Substitutions in an antibody Fv against an AsnC/Lrp ligand binding domain protein

The target is an AsnC/Lrp ligand binding domain-containing transcription regulator from Alphaproteobacteria, or possibly one domain of it: MRRLFVQIKCKLGLWRGIANEIAIKELHSEIYSNNGEYDIVTKTYLENFNEAPNLVSKMMSNIEGIEKTSTMFAFDPF

The starting binder is an antibody Fv: VH: DVQLQESGPSLVKPSQTLSLTCSVTGDSITSGRWSWIRKFPGNRLEYMGYVARHRPPYYNPSLKSRISITRDTSKNQYYLDLNSVTTEDTATYYCANLANGYWGQGTLVTVSA VL: DIVLTQSPATLSVTPGNSVSLSCRASQSVDRNLHWYQQKSHESPRLLIKFATRSESGIPSRFSGSGSGTDFTLSINSVETEDFGMYFCQQLMGLPYTFGGGTKLEIK

Predicted complex (target, then binder):
């Protein structure tokens, strides 16, 4: 299993609505609100990292108010 | 173009299991939240539950011990089983993906002796 | 469960007039509220998502407003094809719940 993390920065005041819009798509495995530079983080289990571009595209599609995202692949757990 | 289509029997006897299939074309059910919703006579809608990729199915507590929602990604289908039905389970049953606004046409299931 | 109360239950309107439909939630759902139209023998049609955002292909005469517990669907200059049931749905908490509906009919 591969692990994909996506961090999402939202325009001021919009993070809760954006988080729920992502949540109901159910493309992620886990979704959290967080503090710091980003407002939302998702974790997704994938069979192959080749799936990541399409999945991230679907996750973000038609959502207004996202300022930036950061995608991270996690290889091996310790 | 995404389509959802319910199929199954239109008449079920009390105490039997109601079993329905949702066939999805134009999109994959491998990911997403795939739901069952029913509409009773008198226009009351009830969310029944969903199946998803990375978590156990969700079931409305009102149906908990009677409901099962499963999927077969190789057929791109998901299923509803509702056990021990009574006449109060007479309703139009819909499959749906609420995030995308996809709904099936609905299938009327009557529970009658 | 979050209860959604729609009013009025029935709304009679002459085509060309404007109407407003109300949906009230028993607790805050923020903007997590959808509006549907359902005509006889059809599946629900998503009109407004997240309280205010029109779904693609929905006529501009439909608009949504509100947040928290009080929501309104407005239909400007009702047309004859607008007859049918309208219901709201919250997506804040599971189980998702629906309002009892407002029937829009010709006066």
């Amino acid at each position: 299993m591969r692990r994909l993390f996506v961090q999402i920065k939202c325009k001021l005041g919009l993070w809760r609505g954006i988080a729920n819009e992502i949540a109901i798509k159910e493309l992620h495995s886990e979704i959290y609100s967080n503090n710091g530079e980003y407002d939302i983080v998702t974790k997704t289990y994938l069979e192959n990292f080749n799936e990541a571009p399409n999945l991230v595209s679907k996750m973000m599609s038609n959502i207004e108010g996202i300022e930036k995202t950061s995608t991270m692949f996690a290889f091996d757990p310790f | 173009d995404v389509q959802l289509q319910e199929s199954g029997p239109s008449l079920v006897k009390p105490s039997q299991t109601l079993s329905l299939t949702c066939s999805v074309t134009g999109d994959s059910i491998t990911s997403g939240r795939w739901s069952w919703i029913r509409k009773f006579p008198g226009n009351r809608l009830e969310y029944m539950g969903y199946v998803a990729r990375h978590r156990p199915p969700y079931y409305n507590p009102s149906l908990k011990s009677r409901i099962s929602i499963t999927r077969d990604t190789s057929k791109n289908q998901y299923y509803l089983d509702l056990n021990s039905v009574t006449t109060e389970d007479t309703a139009t049953y819909y499959c749906a993906n609420l995030a995308n606004g996809y709904w099936g046409q609905g299938t009327l299931v009557t529970v009658s002796a | 469960d979050i209860v959604l109360t729609q009013s009025p239950a029935t709304l009679s309107v002459t085509p060309g007039n404007s109407v407003s439909l109300s949906c009230r939630a028993s607790q805050s759902v923020d903007r997590n509220l959808h509006w549907y139209q359902q005509k006889s023998h059809e599946s629900p049609r998503l009109l407004i998502k997240f309280a205010t955002r029109s779904e693609s292909g929905i006529p501009s005469r439909f608009s949504g407003s509100g947040s928290g517990t009080d929501f309104t669907l407005s239909i400007n200059s009702v047309e004859t094809e607008d007859f049918g049931m309208y219901f709201c749905q919250q997506l804040m908490g599971l189980p998702y719940t629906f309002g009892g509906g407002t029937k829009l009919e010709i006066k």

Binder residues are marked HC (heavy chain) or LC (light chain) and numbered sequentially along each chain; unmarked residues belong to the target. All structures and effects described here are a model's predictions, untested by experiment.

The site centres on a target helix and the loop after it. On the helix, LC Asp30 pairs with Arg16, LC Asn32 hydrogen-bonds to Asn20, LC Arg53 pairs with Glu21, and LC Phe50 and HC Ala99 rest against Ile24. In the loop, Glu26 forms salt bridges with HC Arg33 and HC Arg55. Each variant is built from and compared with the reference, the best design so far.

LC Tyr96 to Val weakens predicted binding. The tyrosine, in CDR-L3, only grazes target Ile24, and valine makes no lasting contact, although HC Arg33 now packs against Ile24. These small shifts do not explain the loss.

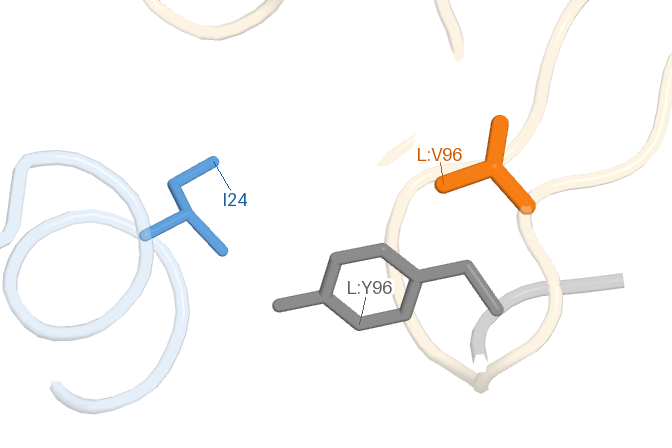
LC Tyr96 to Val beside target Ile24, with the old side chain gray, the new one orange and target residues blue. Each close-up shows one of several predicted models, with close polar atoms joined by dashes; the text goes by what most predictions agree on, which may be fewer bonds.

LC Phe50 to Ile is expected to hurt. The CDR-L2 ring lies against Glu21 and Ile24 on the target helix, and with isoleucine the model cannot place the antibody reliably. A flat ring may cover this surface in a way that a branched side chain cannot.

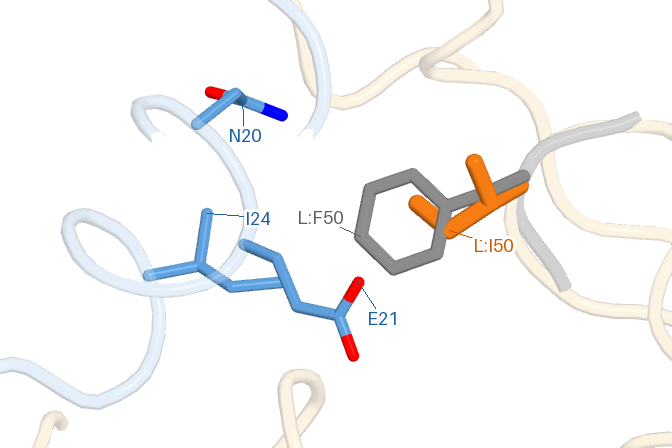
LC Phe50 to Ile, overlaid on the reference pose, with target Asn20, Glu21 and Ile24.

HC Ala52 to Asn leaves predicted binding about the same. Both residues pack against target Glu26 from CDR-H2, and asparagine adds a hydrogen bond to it. That bond may only repay the cost of taking the amide out of water. Alanine stays.

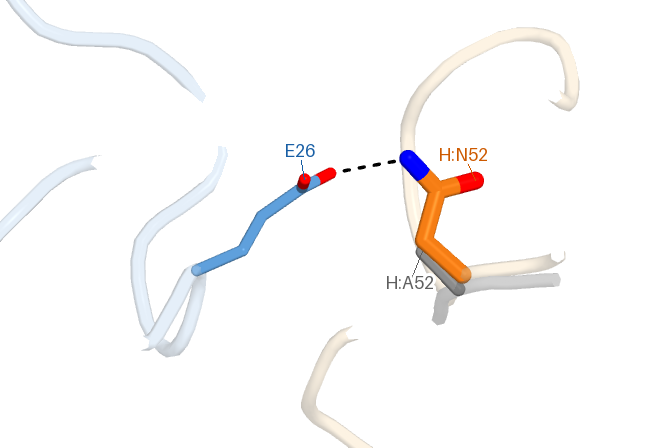
HC Ala52 to Asn beside target Glu26.

LC Asn32 to Val is expected to make little difference. This CDR-L1 position loses its hydrogen bond to target Asn20 but keeps the packing, while HC Arg33 gains a bond to the Ala23 backbone and LC Met92 meets Arg16. Either the lost bond is worth little or the new contacts offset it. The reference is unchanged.

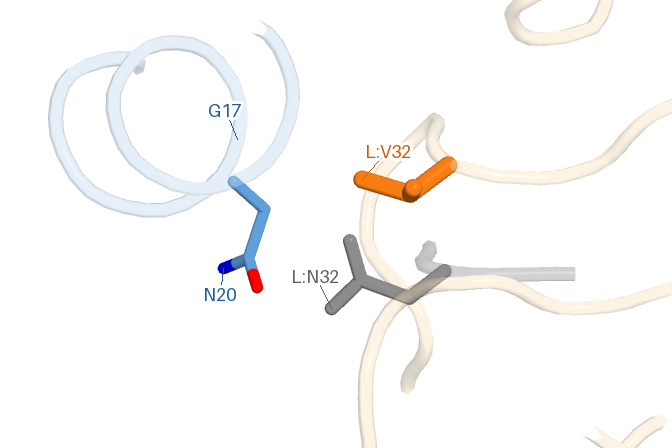
LC Asn32 to Val with target Gly17 and Asn20.

Together, HC Ala52 to Glu, HC Ala99 to Gly and LC Arg53 to Gln make predicted binding far weaker. No reliable pose emerges, so only the old contacts offer clues. Glutamate would put a negative charge beside target Glu26, glycine removes the CDR-H3 methyl group by Ile24 and Lys25, and glutamine cannot form the salt bridge to Glu21. Any of these could contribute.

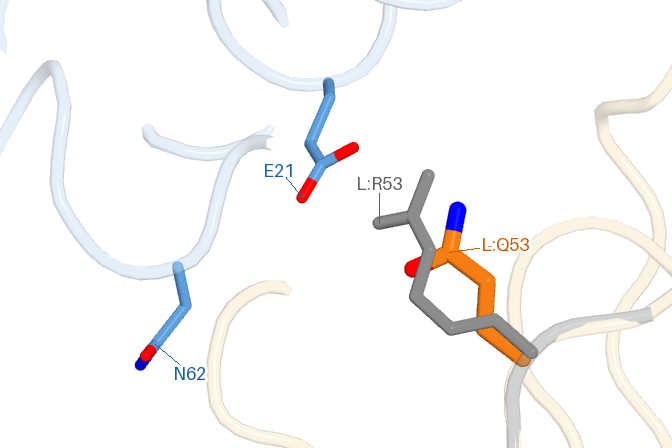
LC Arg53 to Gln, overlaid on the reference pose, with target Glu21 and Asn62.

With HC Ser31 to Tyr, the antibody is more likely to bind, by the model. The small CDR-H1 serine only brushes Glu26 and Leu27. Tyrosine packs against Leu27, Glu51 and Leu55, and hydrogen-bonds to Glu51 and the Glu47 backbone. Nearby, HC Asp27 gains a salt bridge to Lys58, and HC Arg53 engages Glu47 and the Tyr45 backbone. A long side chain with a polar tip seems to suit this patch of leucines and acids. This variant becomes the reference.

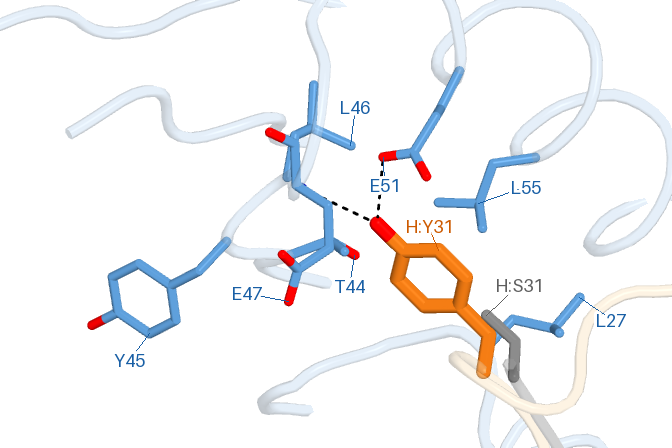
HC Ser31 to Tyr among target Leu27, Glu47, Glu51 and Leu55.

Combining HC Tyr31 to Arg, HC Arg33 to Tyr and LC Arg53 to Lys is expected to hurt greatly. The model finds no dependable complex. The substitutions replace the newly added ring, remove a positive partner of Glu26, and shorten LC Arg53, which in this reference reaches Glu21, Glu64 and the Asn62 backbone. Their separate effects cannot be told apart.

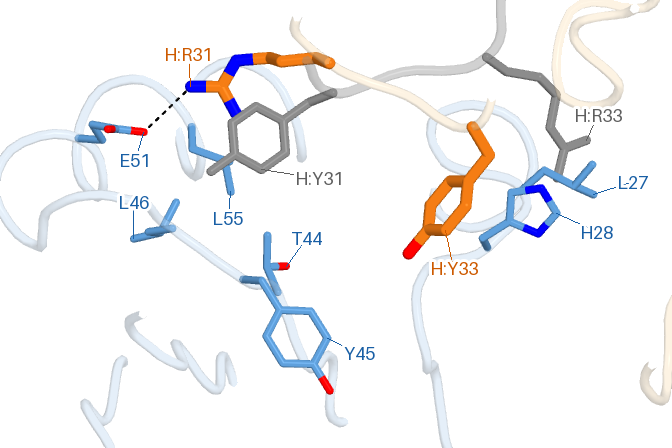
HC Tyr31 to Arg and HC Arg33 to Tyr with target Leu27, His28, Tyr45 and Glu51.

After HC Arg53 to Asn, predicted binding is weaker. The CDR-H2 arginine forms a salt bridge with Glu47 and a hydrogen bond to the Tyr45 backbone. Asparagine bonds to Ser29 instead, while neighbouring HC His54 loses its hold on that serine. A short, neutral amide apparently lacks the reach and charge that serve this position.

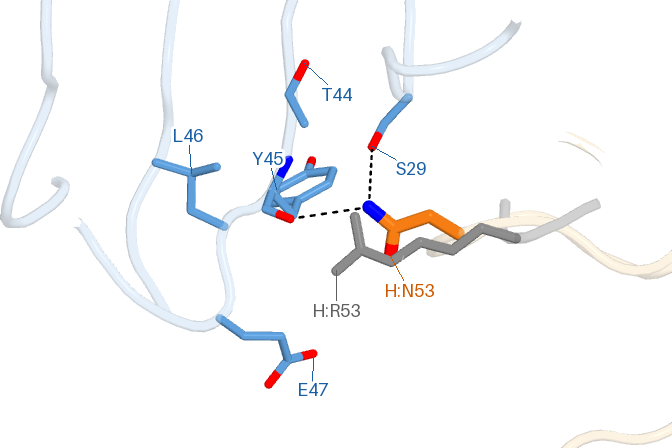
HC Arg53 to Asn with target Ser29, Tyr45 and Glu47.

A variant carrying HC Gly32 to Arg, HC His54 to Gln and LC Arg53 to Lys is much less likely to bind, by the model. Its placement on the target is uncertain. In the reference, the glycine bonds backbone to backbone with Glu26, the histidine contacts Ser29 and Tyr45, and the arginine pairs with Glu21. Crowding at the glycine is plausible, but the lysine also appears in the previous triple substitution, and neither variant isolates a cause.

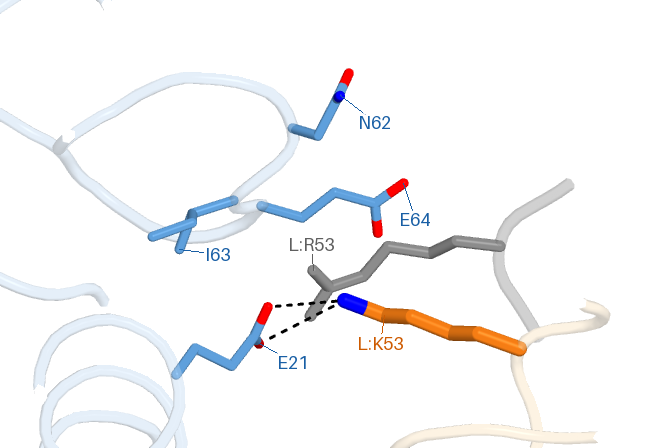
LC Arg53 to Lys with target Glu21, Asn62, Ile63 and Glu64.

HC Tyr31 to Leu is expected to hurt. Leucine keeps the packing against Leu27 but gives up Glu51, Leu55 and the Glu47 backbone. The salt bridges from HC Asp27 to Lys58 and from HC Arg53 to Glu47 go too. Hydrophobic contact alone seems insufficient here.

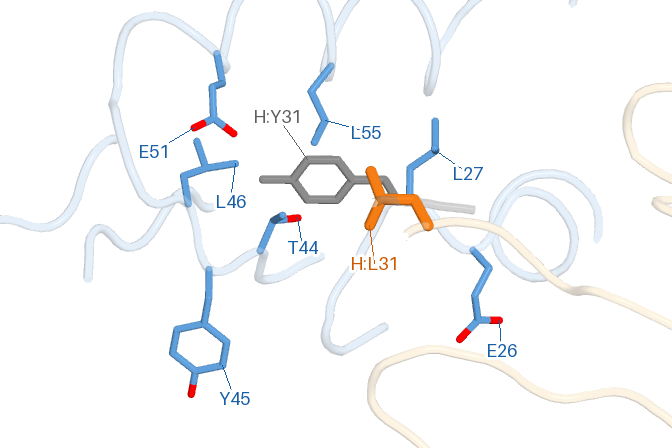
HC Tyr31 to Leu among target Leu27, Glu51 and Leu55.

Together, HC Tyr31 to Arg, HC His54 to Tyr and LC Asn32 to Thr make predicted binding stronger. HC Arg31 still lies against Leu27, forms a salt bridge with Glu51 and bonds to the Tyr45 backbone. HC Tyr54 spreads over His28, Ser29, Thr44 and Tyr45 and also bonds to that backbone, which HC Arg53 releases. LC Thr32 preserves the hydrogen bond to Asn20. Both the charge pair and the broader ring could help, though the credit cannot be divided. All three substitutions enter the reference.

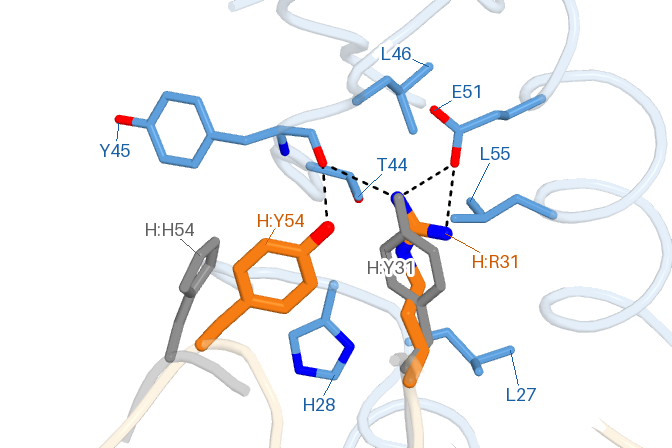
HC Tyr31 to Arg and HC His54 to Tyr with target Leu27, His28, Thr44, Tyr45 and Glu51.

LC Tyr96 to Asn is expected to help, and is carried forward. Tyrosine's glancing touch on Ile24 disappears, and asparagine has no stable target contact, so the contacts do not explain the gain. Valine at this position weakened predicted binding in the starting design, so simply removing the ring is not a sufficient explanation either.

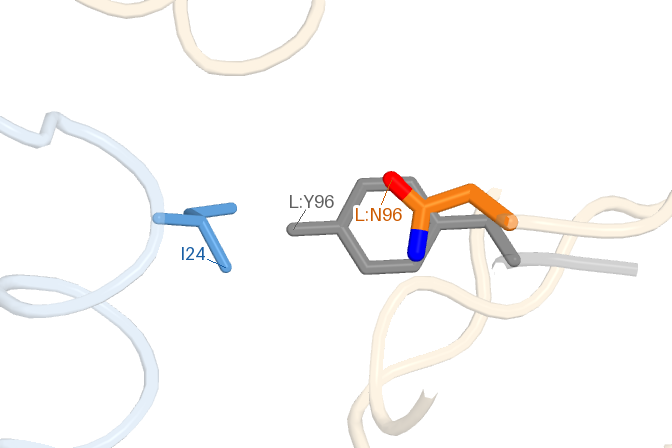
LC Tyr96 to Asn beside target Ile24.

With LC Leu91 to Asn, the antibody is less likely to bind, by the model. Both side chains reach Ile24 from CDR-L3, but in the variant LC Phe50 no longer packs against it. A polar amide is probably a poorer neighbour for isoleucine and may unsettle the hydrophobic cluster around it.

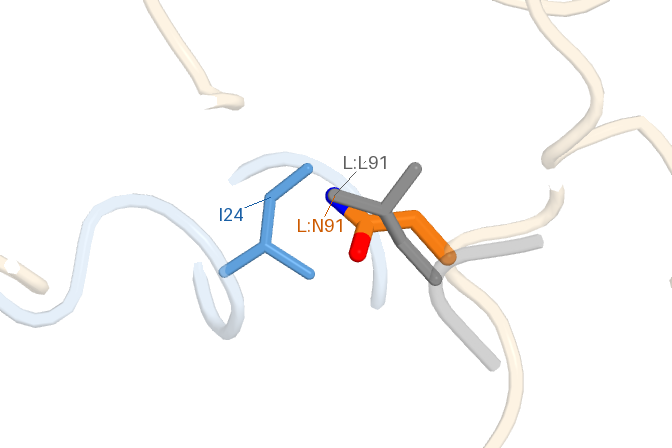
LC Leu91 to Asn beside target Ile24.

HC Arg31 to Tyr gives weaker predicted binding. Tyrosine packs against Leu46, Glu51 and Leu55 and hydrogen-bonds to Glu51, but the salt bridge, the Leu27 contact and the bond to the Tyr45 backbone are lost. This variant isolates one of the three substitutions adopted together. In the present background the model prefers arginine, plausibly because its charge complements Glu51.

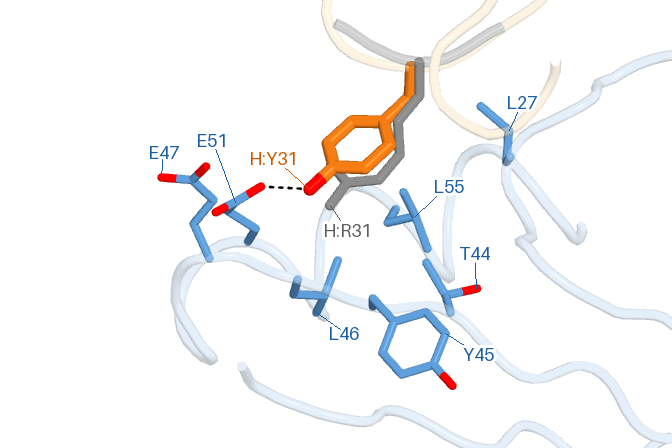
HC Arg31 to Tyr among target Leu27, Tyr45, Leu46, Glu51 and Leu55.

HC Ala52 to Pro is expected to hurt. Proline hardly reaches Glu26, and although HC Tyr50 picks up contacts with that glutamate, HC Tyr54 loses His28, Thr44 and its bond to the Tyr45 backbone. Since asparagine was tolerated here, the likely problem is proline's constraint on the shape of CDR-H2 more than its size.

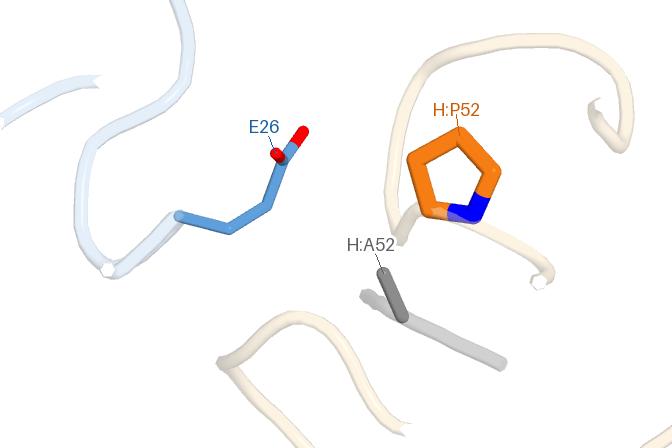
HC Ala52 to Pro beside target Glu26.

HC Gly32 to Trp makes the antibody less likely to bind, by the model. Tryptophan packs against Lys25, Leu27 and Lys58, but the position's backbone bond to Glu26 is gone. HC Arg31 loses its bonds to Glu51 and Tyr45 and ends up near the like charge of Lys58, while HC Arg53 loses its salt bridge to Glu47. The bulky ring appears to displace the loop, gaining surface at the expense of well-matched polar contacts.

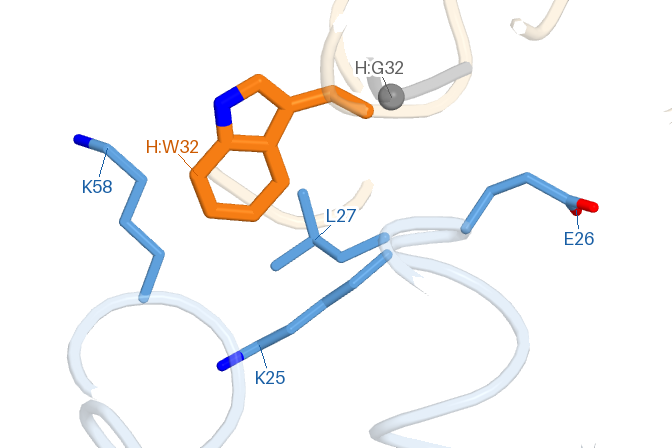
HC Gly32 to Trp with target Lys25, Glu26, Leu27 and Lys58.

After HC Arg31 to Val, predicted binding is weaker. Valine retains only the packing against Leu27, and HC Arg53 again parts from Glu47. As with leucine, a purely hydrophobic side chain cannot bond to Glu51 or the target backbone, which probably accounts for the loss.

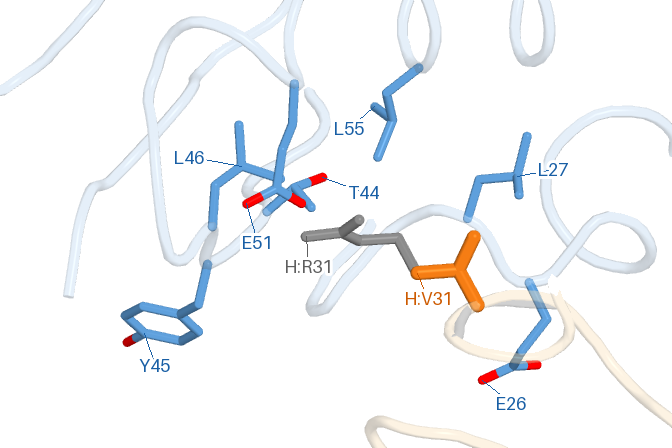
HC Arg31 to Val among target Leu27, Tyr45 and Glu51.

LC Thr32 to Ser leaves predicted binding essentially unchanged. In the current reference, threonine only skims Asn20, whereas serine hydrogen-bonds to it. New bonds also run from LC Asp30 to the Gly17 backbone and from the LC Leu91 backbone to Asn20. As the earlier valine here suggested, hydrogen bonding at this spot seems to count for little. Threonine stays.

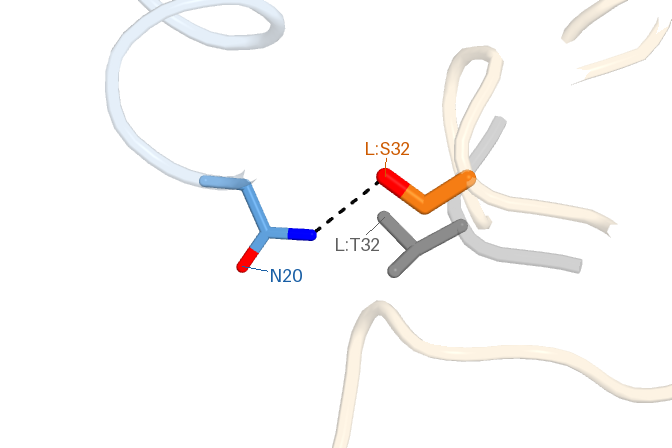
LC Thr32 to Ser beside target Asn20.

The best design overall carries HC Ser31 to Arg, HC His54 to Tyr, LC Asn32 to Thr and LC Tyr96 to Asn, and its predicted binding is far stronger than that of the starting antibody. Its sequence is: VH: DVQLQESGPSLVKPSQTLSLTCSVTGDSITRGRWSWIRKFPGNRLEYMGYVARYRPPYYNPSLKSRISITRDTSKNQYYLDLNSVTTEDTATYYCANLANGYWGQGTLVTVSA VL: DIVLTQSPATLSVTPGNSVSLSCRASQSVDRTLHWYQQKSHESPRLLIKFATRSESGIPSRFSGSGSGTDFTLSINSVETEDFGMYFCQQLMGLPNTFGGGTKLEIK

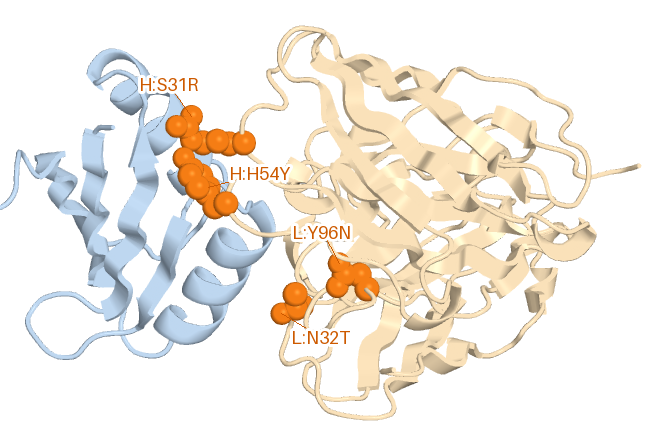
The whole final complex, with the target pale blue, the binder pale orange and side chains that differ from the start as orange spheres.

Against this target, the predictions favor a binder that meets the acidic residues with arginines: HC Arg31 at Glu51, HC Arg33 and HC Arg55 at Glu26, HC Arg53 at Glu47 and LC Arg53 at Glu21. Single substitutions support this at HC positions 31 and 53, while the rest is inferred from modelled contacts and combined substitutions. HC position 31 does best with a long side chain that both covers Leu27 and offers a polar tip to Glu51, with arginine ahead of tyrosine.

The predictions also favor hydrophobic cover for Ile24, from an aromatic ring at LC position 50 and leucine at LC position 91, with HC Ala99 alongside. HC Tyr54 provides broad contact around Ser29 and Tyr45, though its own contribution is not isolated, and glycine at HC position 32 keeps the backbone bond to Glu26. LC position 32 accepts several small residues, and asparagine is preferred at LC position 96 for reasons the contacts do not reveal. The choices to avoid, by the model, are purely hydrophobic residues at HC position 31, bulk at HC position 32, proline at HC position 52, a short neutral residue at HC position 53, valine at LC position 96, and loss of the ring at LC position 50 or the nonpolar side chain at LC position 91.